# Mutating a minibinder against MraZ

The target is the transcriptional regulator MraZ from Nocardioides sp.

Target sequence: MNFLGTYTPKLDEKGRLFLPAKFRDRLAEGLVVTQGQENCLVVWPTDVFMEEARRAQATPMTVRGARDYARVLFAGADEGALDKQGRINIAAPLREYAALDREVVVIGVMDRIEIWDPVRWREYSAGAQAKFAELDEQPAHTSG

Starting binder sequence: MTSKEALAAGYFVFAGYLERNGGDPEDIRELREKARETLKDPDKLRLLHRIFSDPEKSDEFFRLLRENGFKRALEIFEEEESQ

The two are predicted to dock like this:
Amino acid sequence: MNFLGTYTPKLDEKGRLFLPAKFRDRLAEGLVVTQGQENCLVVWPTDVFMEEARRAQATPMTVRGARDYARVLFAGADEGALDKQGRINIAAPLREYAALDREVVVIGVMDRIEIWDPVRWREYSAGAQAKFAELDEQPAHTSG
Amino acid sequence: MTSKEALAAGYFVFAGYLERNGGDPEDIRELREKARETLKDPDKLRLLHRIFSDPEKSDEFFRLLRENGFKRALEIFEEEESQ
Repeated sequence: MNFLGTYTPKLDEKGRLFLPAKFRDRLAEGLVVTQGQENCLVVWPTDVFMEEARRAQATPMTVRGARDYARVLFAGADEGALDKQGRINIAAPLREYAALDREVVVIGVMDRIEIWDPVRWREYSAGAQAKFAELDEQPAHTSG
Repeated sequence: MTSKEALAAGYFVFAGYLERNGGDPEDIRELREKARETLKDPDKLRLLHRIFSDPEKSDEFFRLLRENGFKRALEIFEEEESQ
């Protein structure tokens, strides 16, 4: 089952937020939260996190590039689980990295979830939508 | 517990890659130290280190991961080490 859709839950004062019920089965075996390249957070099912670690090695890049990617991906990485109510807890350093406050945007992105500050998401998605509209004749753009 | 195992395994994956490709020994040591800080289970740490230091075992692990998921792939390797 793929993660799809955009949601606007609220983050409580303890750093918790409800994930959509349809996302919960994919996270039942546990999850990892990492920093995202656009100053968002990424929530991975454990098996998808392992495959992302493998894919990063297979990307055409130098050994130095692979080392640097590993440092960015694992910087502040935190393991977790959904509680019985379907909430994820986001540690304070990760909330600071992504500038998360009470209002957040949660996005399903196929095999993972992204959590964004609403302002950053609006700016990012406006730019991405403009670029997508300009790519009528090109193959589907792979983002990752 | 699976989440801690997966995060620790990720550290070992990159450490193994750097080791096989002439990476800086200090970077390799740092990644392996973070794995130990994440998962406080010496037996599993030794197993994960062994899997991801050996390219053939690493490839087999990822094959099992795709077929069975992380938890079951790790269990299969644990069972083999118990023989």

Every structure and binding outcome described here is a computed prediction, and none has been measured.

## Trial 1: L7M and F14W

The starting binder is the first template, the best design so far. In its helix 1, Leu7 rests against target Phe49, Phe74 and Ala77, and Phe14 against target Ala53, Ala56, Tyr69, Ala70 and Phe74. What's the binding verdict on L7M with F14W?

Result: Unfavorable, with weaker predicted binding. The variant has no reliable pose. Both mutations alter hydrophobic contacts, and this trial alone cannot separate their effects.

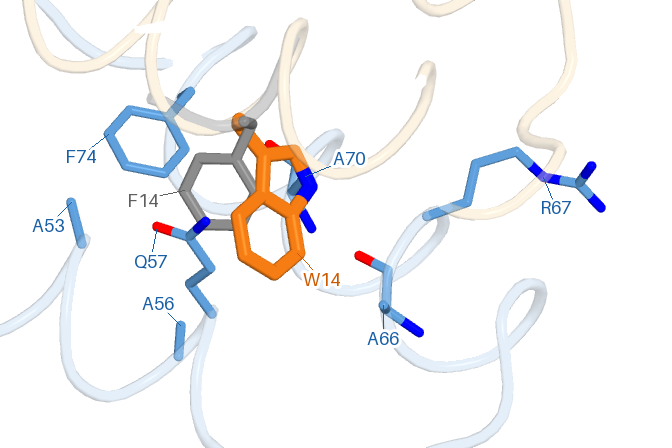
F14W near target Ala53, Ala56, Ala70 and Phe74, with the old side chain gray, the new one orange and target residues blue. In every panel, a dashed line is a polar contact in that particular model; the description keeps to bonds found in a majority of the models.

## Trial 2: Y17N

Binder Tyr17, in helix 1, touches target Gln57 and Ala66. Does the Y17N variant still hold onto the target as well as before?

Result: Yes, it is predicted to hold about as well, and the template stays. Asn17 keeps the Gln57 contact, so the aromatic ring seems dispensable. Elsewhere, binder Leu7 picks up target Val32 and Glu79, while binder Glu30 loses its salt bridge to target Arg71.

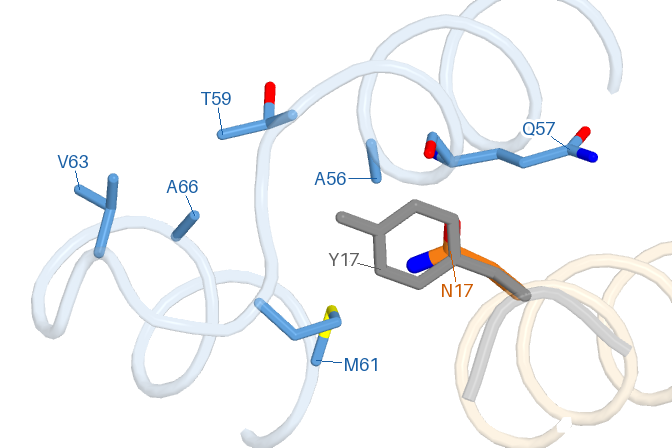
Y17N beside target Ala56, Gln57 and Ala66.

## Trial 3: L7Y and D27W

Binder Leu7 lies against target Phe49 and Phe74, while Asp27, in helix 2, forms salt bridges with target Arg67 and Arg71. Is binding enhanced by L7Y with D27W?

Result: No, predicted binding is diminished. The binder cannot be placed with confidence. Tyrosine may crowd the hydrophobic patch, although the bulky tryptophan could also contribute.

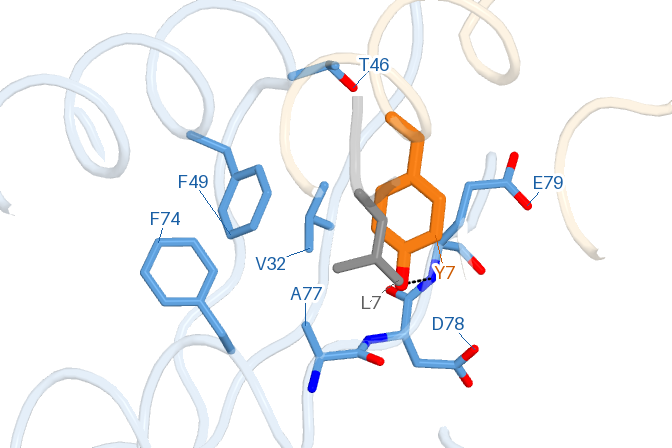
L7Y among target Val32, Phe49, Phe74 and Ala77.

## Trial 4: G10N and R66Y

Binder Gly10, in helix 1, only grazes target Met50 and Phe74. Arg66, in helix 4, pairs with target Glu51 but sits near the like charge of target Arg54. Does G10N with R66Y improve binding?

Result: No, it makes predicted binding worse. No dependable pose emerges. Glycine may let the helix approach more closely than asparagine can, but the removal of arginine's charge is another candidate.

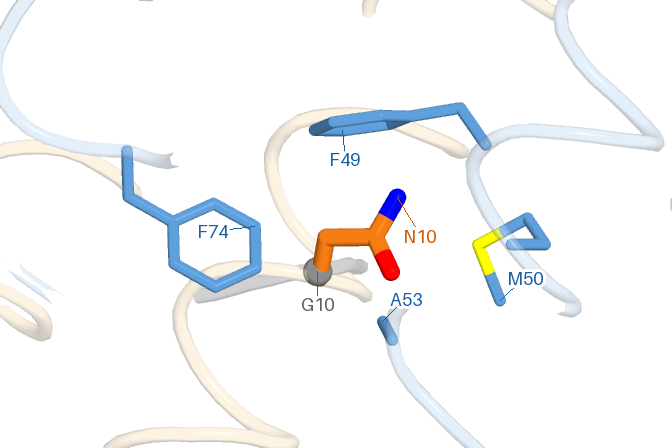
G10N facing target Phe49, Met50, Ala53 and Phe74.

## Trial 5: S3H and A9H

In binder helix 1, Ser3 hydrogen-bonds to the backbone of target Leu31 and Gly80 and touches Glu79. Binder Ala9 meets target Met50. What's the binding verdict on S3H with A9H?

Result: Unfavorable, as computed binding is weaker. The binder's placement is uncertain. Both mutations put a ring where a small side chain sits, so crowding at either site is plausible.

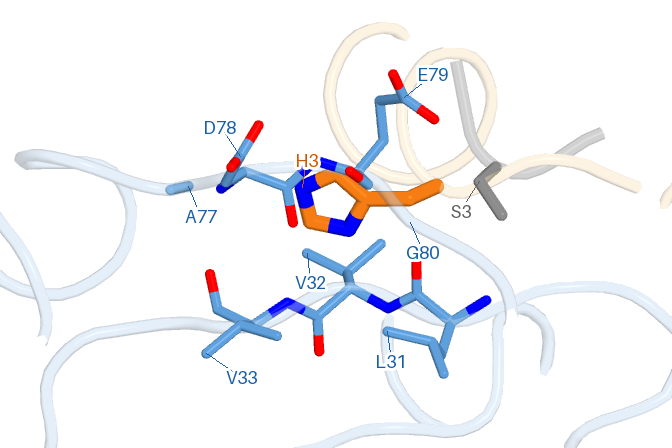
S3H, laid onto the template's pose, near target Leu31, Glu79 and Gly80.

## Trial 6: F14W

Binder Phe14 covers an alanine-rich helical surface beside target Tyr69 and Phe74. With F14W alone, does the binder still hold on as well as before?

Result: Yes, about as well in the prediction, and the template keeps Phe14. Trp14 leaves target Ala53 and reaches Gln57 and Ala66. Binder Val13 trades packing on Gln57 for a backbone hydrogen bond, and the backbone of binder Phe70 bonds to target Asp47. Since the larger ring is tolerated, L7M becomes the likelier cause of the loss in trial 1.

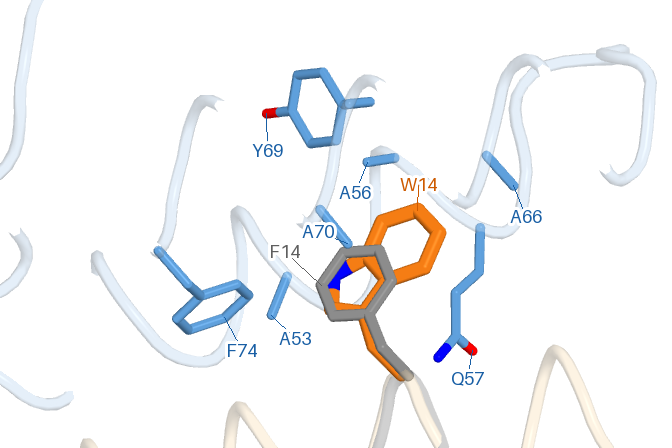
F14W against target Ala56, Gln57, Ala66, Tyr69, Ala70 and Phe74.

## Trial 7: D27S and R66Y

Binder Asp27 pairs with target Arg67 and Arg71, and binder Arg66 with target Glu51. Is binding enhanced by D27S with R66Y?

Result: No, modelled binding is diminished. There is no trustworthy pose to inspect. Neither new residue can form a salt bridge, which may matter. R66Y also features in trial 4, but neither trial isolates it.

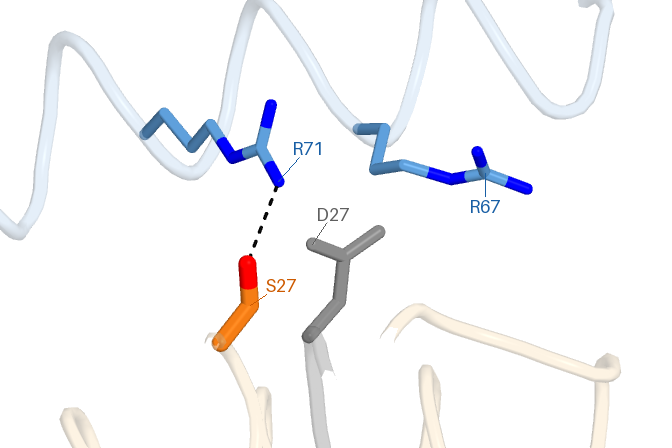
D27S beside target Arg67 and Arg71.

## Trial 8: S3G and L18Y

Binder Ser3 bonds to the target backbone at Leu31 and Gly80. Toward the other end of helix 1, Leu18 just brushes target Val63 and Arg67. Does S3G with L18Y improve binding?

Result: Yes, predicted binding improves, and both mutations enter the template. Gly3 gives up serine's hydrogen bonds, and Tyr18 meets target Met61. Binder Leu7 gains target Val32 and binder Phe14 gains target Gln57, while binder Tyr17, Asp27 and Glu30 shed some contacts. Glycine may let the helix settle closer, or tyrosine may add useful surface; the credit cannot be divided.

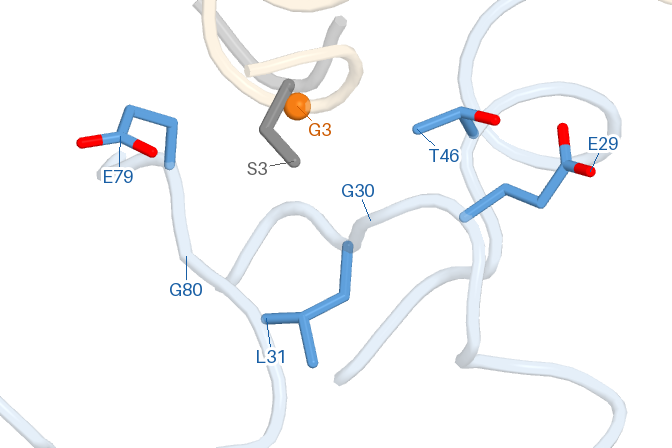
S3G near target Leu31, Thr46, Glu79 and Gly80.

## Trial 9: G3Y and Y18M

Binder Gly3 skims target Glu29 through Val32, along with Thr46, Glu79 and Gly80. Binder Tyr18 leans on target Met61. What's the binding verdict on G3Y with Y18M?

Result: Unfavorable, with far weaker predicted binding. No credible pose is found. Tyrosine may be too large for the confined space at position 3, though losing the ring at position 18 could also cost something.

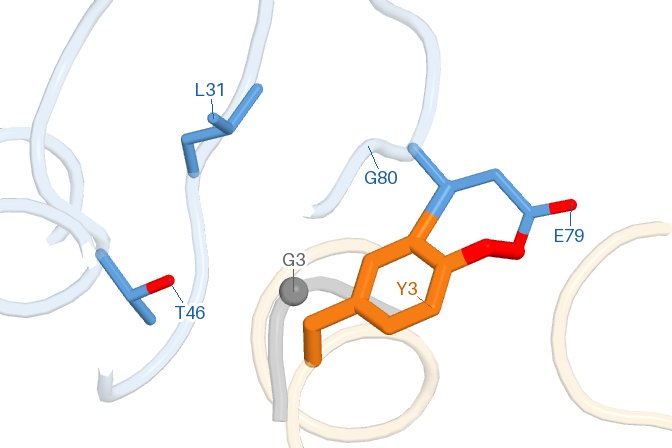
G3Y with target Leu31, Thr46, Glu79 and Gly80.

## Trial 10: A6V and L7G

In binder helix 1, Ala6 touches target Thr46, and Leu7 nestles among target Val32, Phe49, Phe74, Ala77 and Asp78. With A6V and L7G, does the binder still hold on as well as before?

Result: No, it is predicted to hold on far less well. Its position is unresolved. Glycine probably leaves the hydrophobic pocket empty, and both glycine and valine favor helices less than the residues they replace.

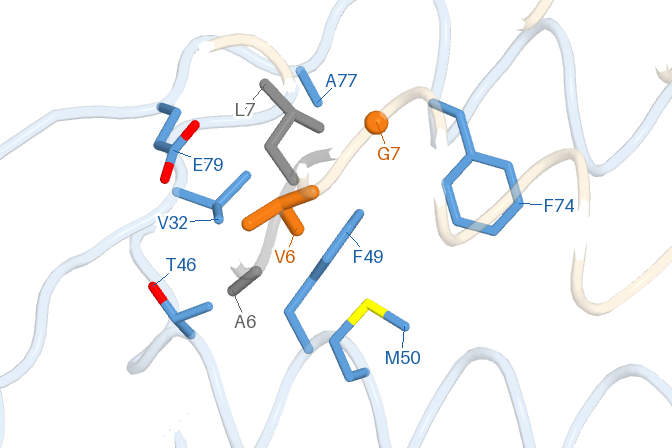
A6V and L7G near target Val32, Thr46, Phe49 and Phe74.

## Trial 11: L7Q and F14V

Binder Leu7 occupies that same pocket, and Phe14 covers target Ala53, Ala56, Gln57, Ala70 and Phe74. Is binding enhanced by L7Q with F14V?

Result: No, computed binding is greatly diminished. The pose is unreliable. Glutamine would bring a polar amide among nonpolar groups, and valine would cover much less surface than phenylalanine. Either could account for the loss.

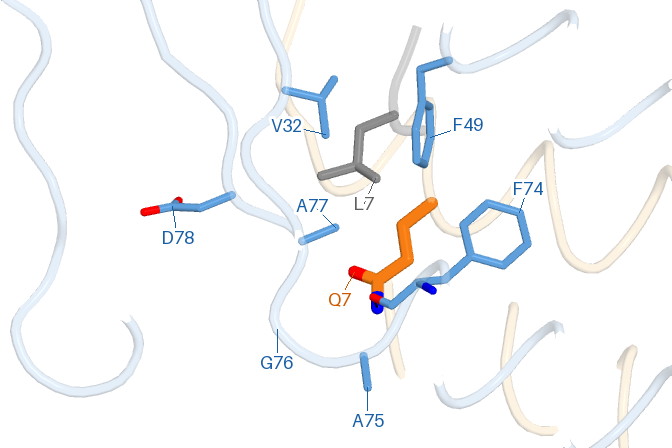
L7Q among target Val32, Phe49, Phe74 and Ala77.

## Trial 12: T2N

Binder Thr2, in the N-terminal loop, makes only glancing contact with target Glu29 and Thr46. Does T2N improve binding?

Result: No, it makes predicted binding worse. Asn2 lies loosely by target Glu29, Gly30 and Glu79 through Ala81. Such faint contacts do not explain the decline.

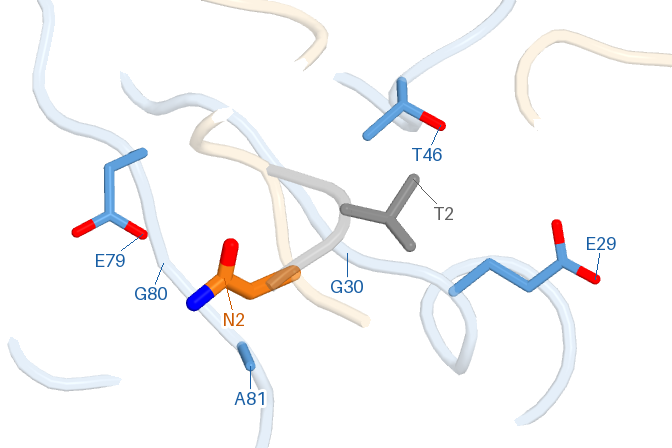
T2N near target Glu29, Gly30, Thr46 and Ala81.

## Trial 13: D27H

In the current template, binder Asp27 forms a salt bridge with target Arg71. What's the binding verdict on D27H?

Result: Indifferent, with no real predicted change, so Asp27 stays. His27 rests against Arg71. Binder Tyr17 and Tyr18 gain hydrogen bonds to the backbone of target Thr59 and Ala66, respectively, and binder Phe14 swaps target Gln57 for Tyr69. The salt bridge appears replaceable, perhaps because these contacts compensate. This also casts some suspicion on the mutations paired with D27W and D27S earlier.

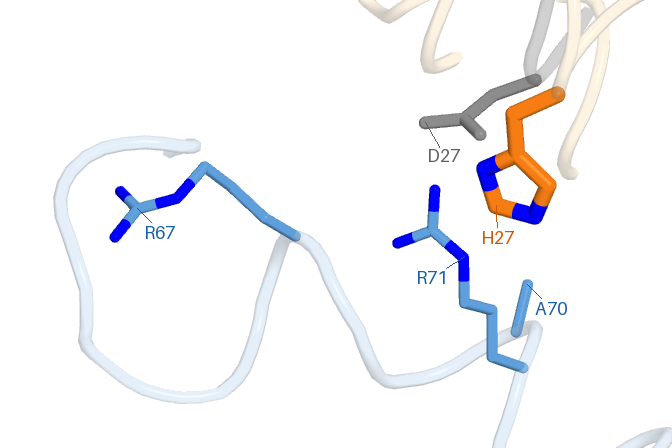
D27H beside target Arg67, Ala70 and Arg71.

## Trial 14: A6L and F70A

Binder Ala6 sits against target Thr46, and Phe70, in helix 5, against target Met50. With A6L and F70A, does the binder still hold on as well as before?

Result: No, it is expected to hold on far less well. No convincing pose appears. Leucine may not fit where alanine does, while removing the ring may uncover Met50 or loosen the binder's own fold.

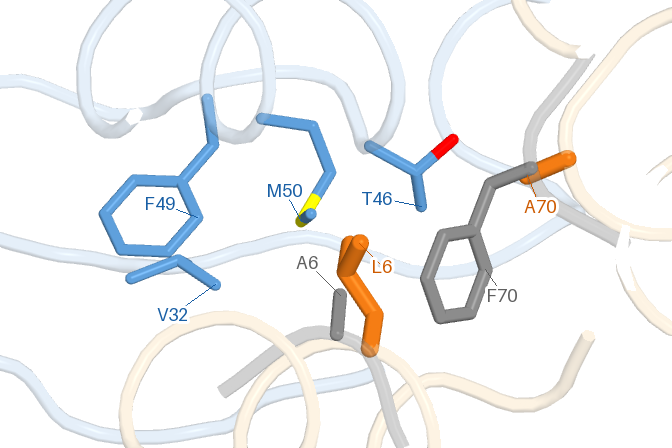
A6L and F70A near target Val32, Thr46, Phe49 and Met50.

## Trial 15: M1N and L31F

Neither binder Met1, in the N-terminal loop, nor binder Leu31, in helix 2, touches the target consistently. Is binding enhanced by M1N with L31F?

Result: Yes, predicted binding is greatly enhanced, and this variant becomes the template. Asn1 meets target Ala81, while Phe31 stays off the interface. Binder Thr2 gains a backbone-to-backbone hydrogen bond with target Glu29, Lys4 a salt bridge with target Glu79, and Phe62 a contact with target Glu51. The gains suggest a better seated N-terminus, but Phe31 could help through the binder's internal packing, so neither mutation takes sole credit.

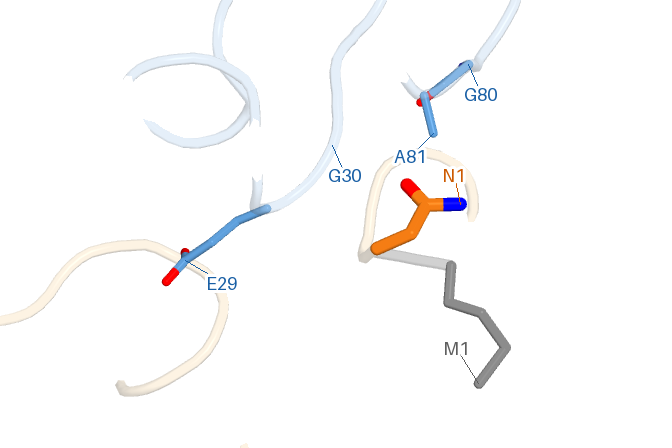
M1N near target Glu29, Gly30, Gly80 and Ala81.

## Trial 16: L7V

Binder Leu7 now contacts target Val32, Phe49, Phe74, Ala77, Asp78 and Glu79. Does L7V improve binding?

Result: No, it makes modelled binding worse. Val7 keeps only Val32 and Ala77, and the newly gained contacts of binder Asn1, Thr2 and Lys4 disappear. Valine is hydrophobic but apparently too short to reach the phenylalanines. Together with the earlier substitutions here, this suggests that leucine's shape matters as well as its nonpolar character.

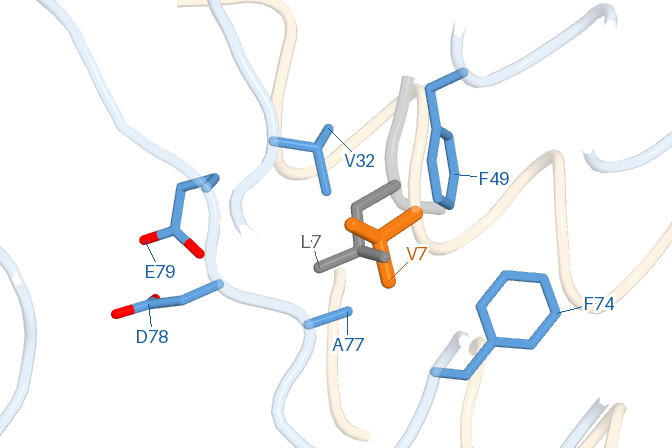
L7V among target Val32, Phe49, Phe74 and Ala77.

## Trial 17: L65N

Binder Leu65, in helix 4, lies against target Asp47, Met50 and Glu51. What's the binding verdict on L65N?

Result: Favorable, with stronger predicted binding, and L65N joins the template. Asn65 still touches Asp47 and Met50 and adds a hydrogen bond to the Asp47 backbone. An amide probably suits this acidic patch better than leucine does. The gain comes even though binder Tyr11 loses a hydrogen bond to the backbone of target Phe74, and binder Phe62 parts from target Glu51.

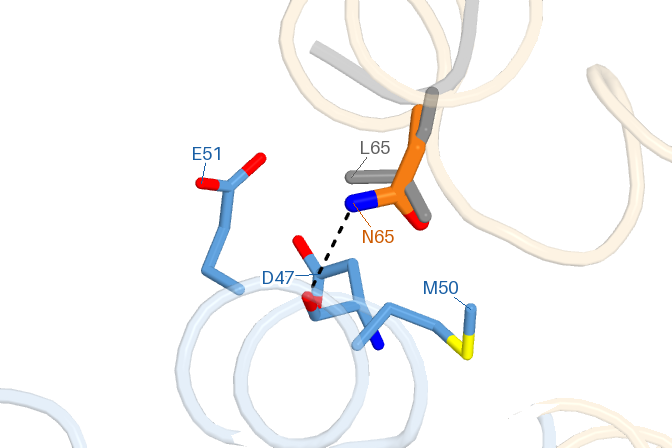
L65N beside target Asp47, Met50 and Glu51.

## Trial 18: K71R

Binder Lys71, in helix 5, touches Glu29 in a target loop. Does the K71R variant still hold on as well as before?

Result: Yes, its computed hold is about the same, and the template keeps lysine. Arg71 makes the same contact, as seems reasonable for another long, positively charged side chain.

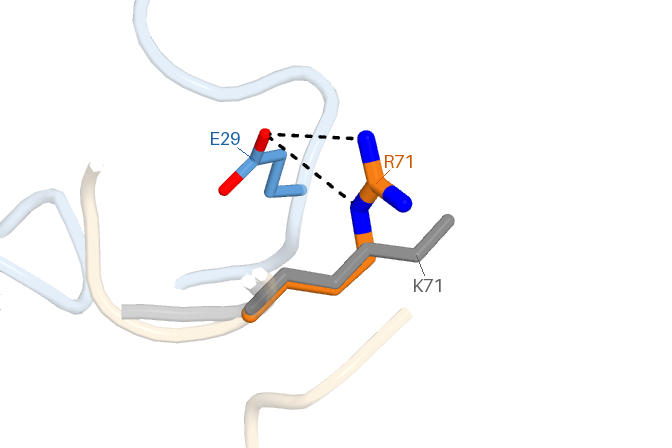
K71R next to target Glu29.

## Trial 19: G3I and Y18V

Binder Gly3 lightly touches the target around Leu31, Thr46 and Glu79, and Tyr18 now only brushes target Ala70. Is binding enhanced by G3I with Y18V?

Result: No, predicted binding is greatly diminished. Ile3 presses on target Leu31, Thr46 and Glu79, and Val18 on target Val63, but the binder shifts. Its Thr2 loses hydrogen bonding to target Glu29, and its Ala6 leaves target Thr46. Isoleucine may wedge the start of the helix away, although Y18V could share the blame.

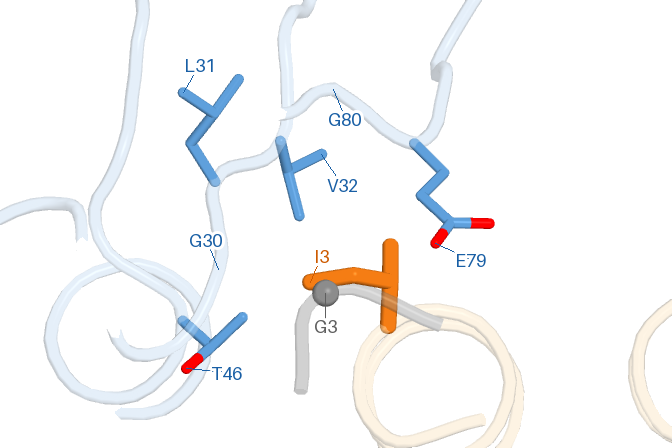
G3I among target Leu31, Thr46, Glu79 and Gly80.

## The final design

The best design is the template from trial 17, carrying M1N, S3G, L18Y, L31F and L65N. It is predicted to bind far better than the starting binder, and its interface is modelled with confidence.

Final binder sequence: NTGKEALAAGYFVFAGYYERNGGDPEDIREFREKARETLKDPDKLRLLHRIFSDPEKSDEFFRLNRENGFKRALEIFEEEESQ

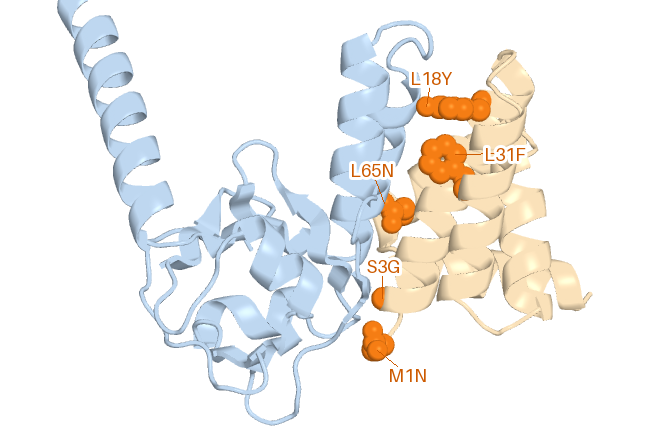
The whole final complex, with the target pale blue, the binder pale orange and side chains that differ from the start as orange spheres.

## What this target wants from a binder

The predictions favor a helix laid closely along the target's hydrophobic surface. At binder position 7 they favor leucine, which reaches target Val32, Phe49, Phe74 and Ala77. Every variant replacing it fares worse, though only valine is tested alone. At position 14, either phenylalanine or tryptophan covers the surface around target Ala56, Ala70 and Phe74. Binder Ala9, Phe52, Phe62 and Phe70 gather around target Met50.

Around this core, the predictions favor hydrogen bonds to the target backbone, from binder Asn65 to Asp47 and from binder Thr2 to Glu29, alongside a salt bridge from binder Lys4 to target Glu79. Gly3 with Tyr18, and Asn1 with Phe31, are supported only as pairs. Binder positions 17, 27 and 71 tolerate the single mutations tried.

The predictions argue against shortening Leu7 or replacing Thr2 with asparagine. They also disfavor added bulk at binder positions 3, 6, 9 and 10, where small residues probably let helix 1 lie close, although that evidence comes entirely from paired mutations.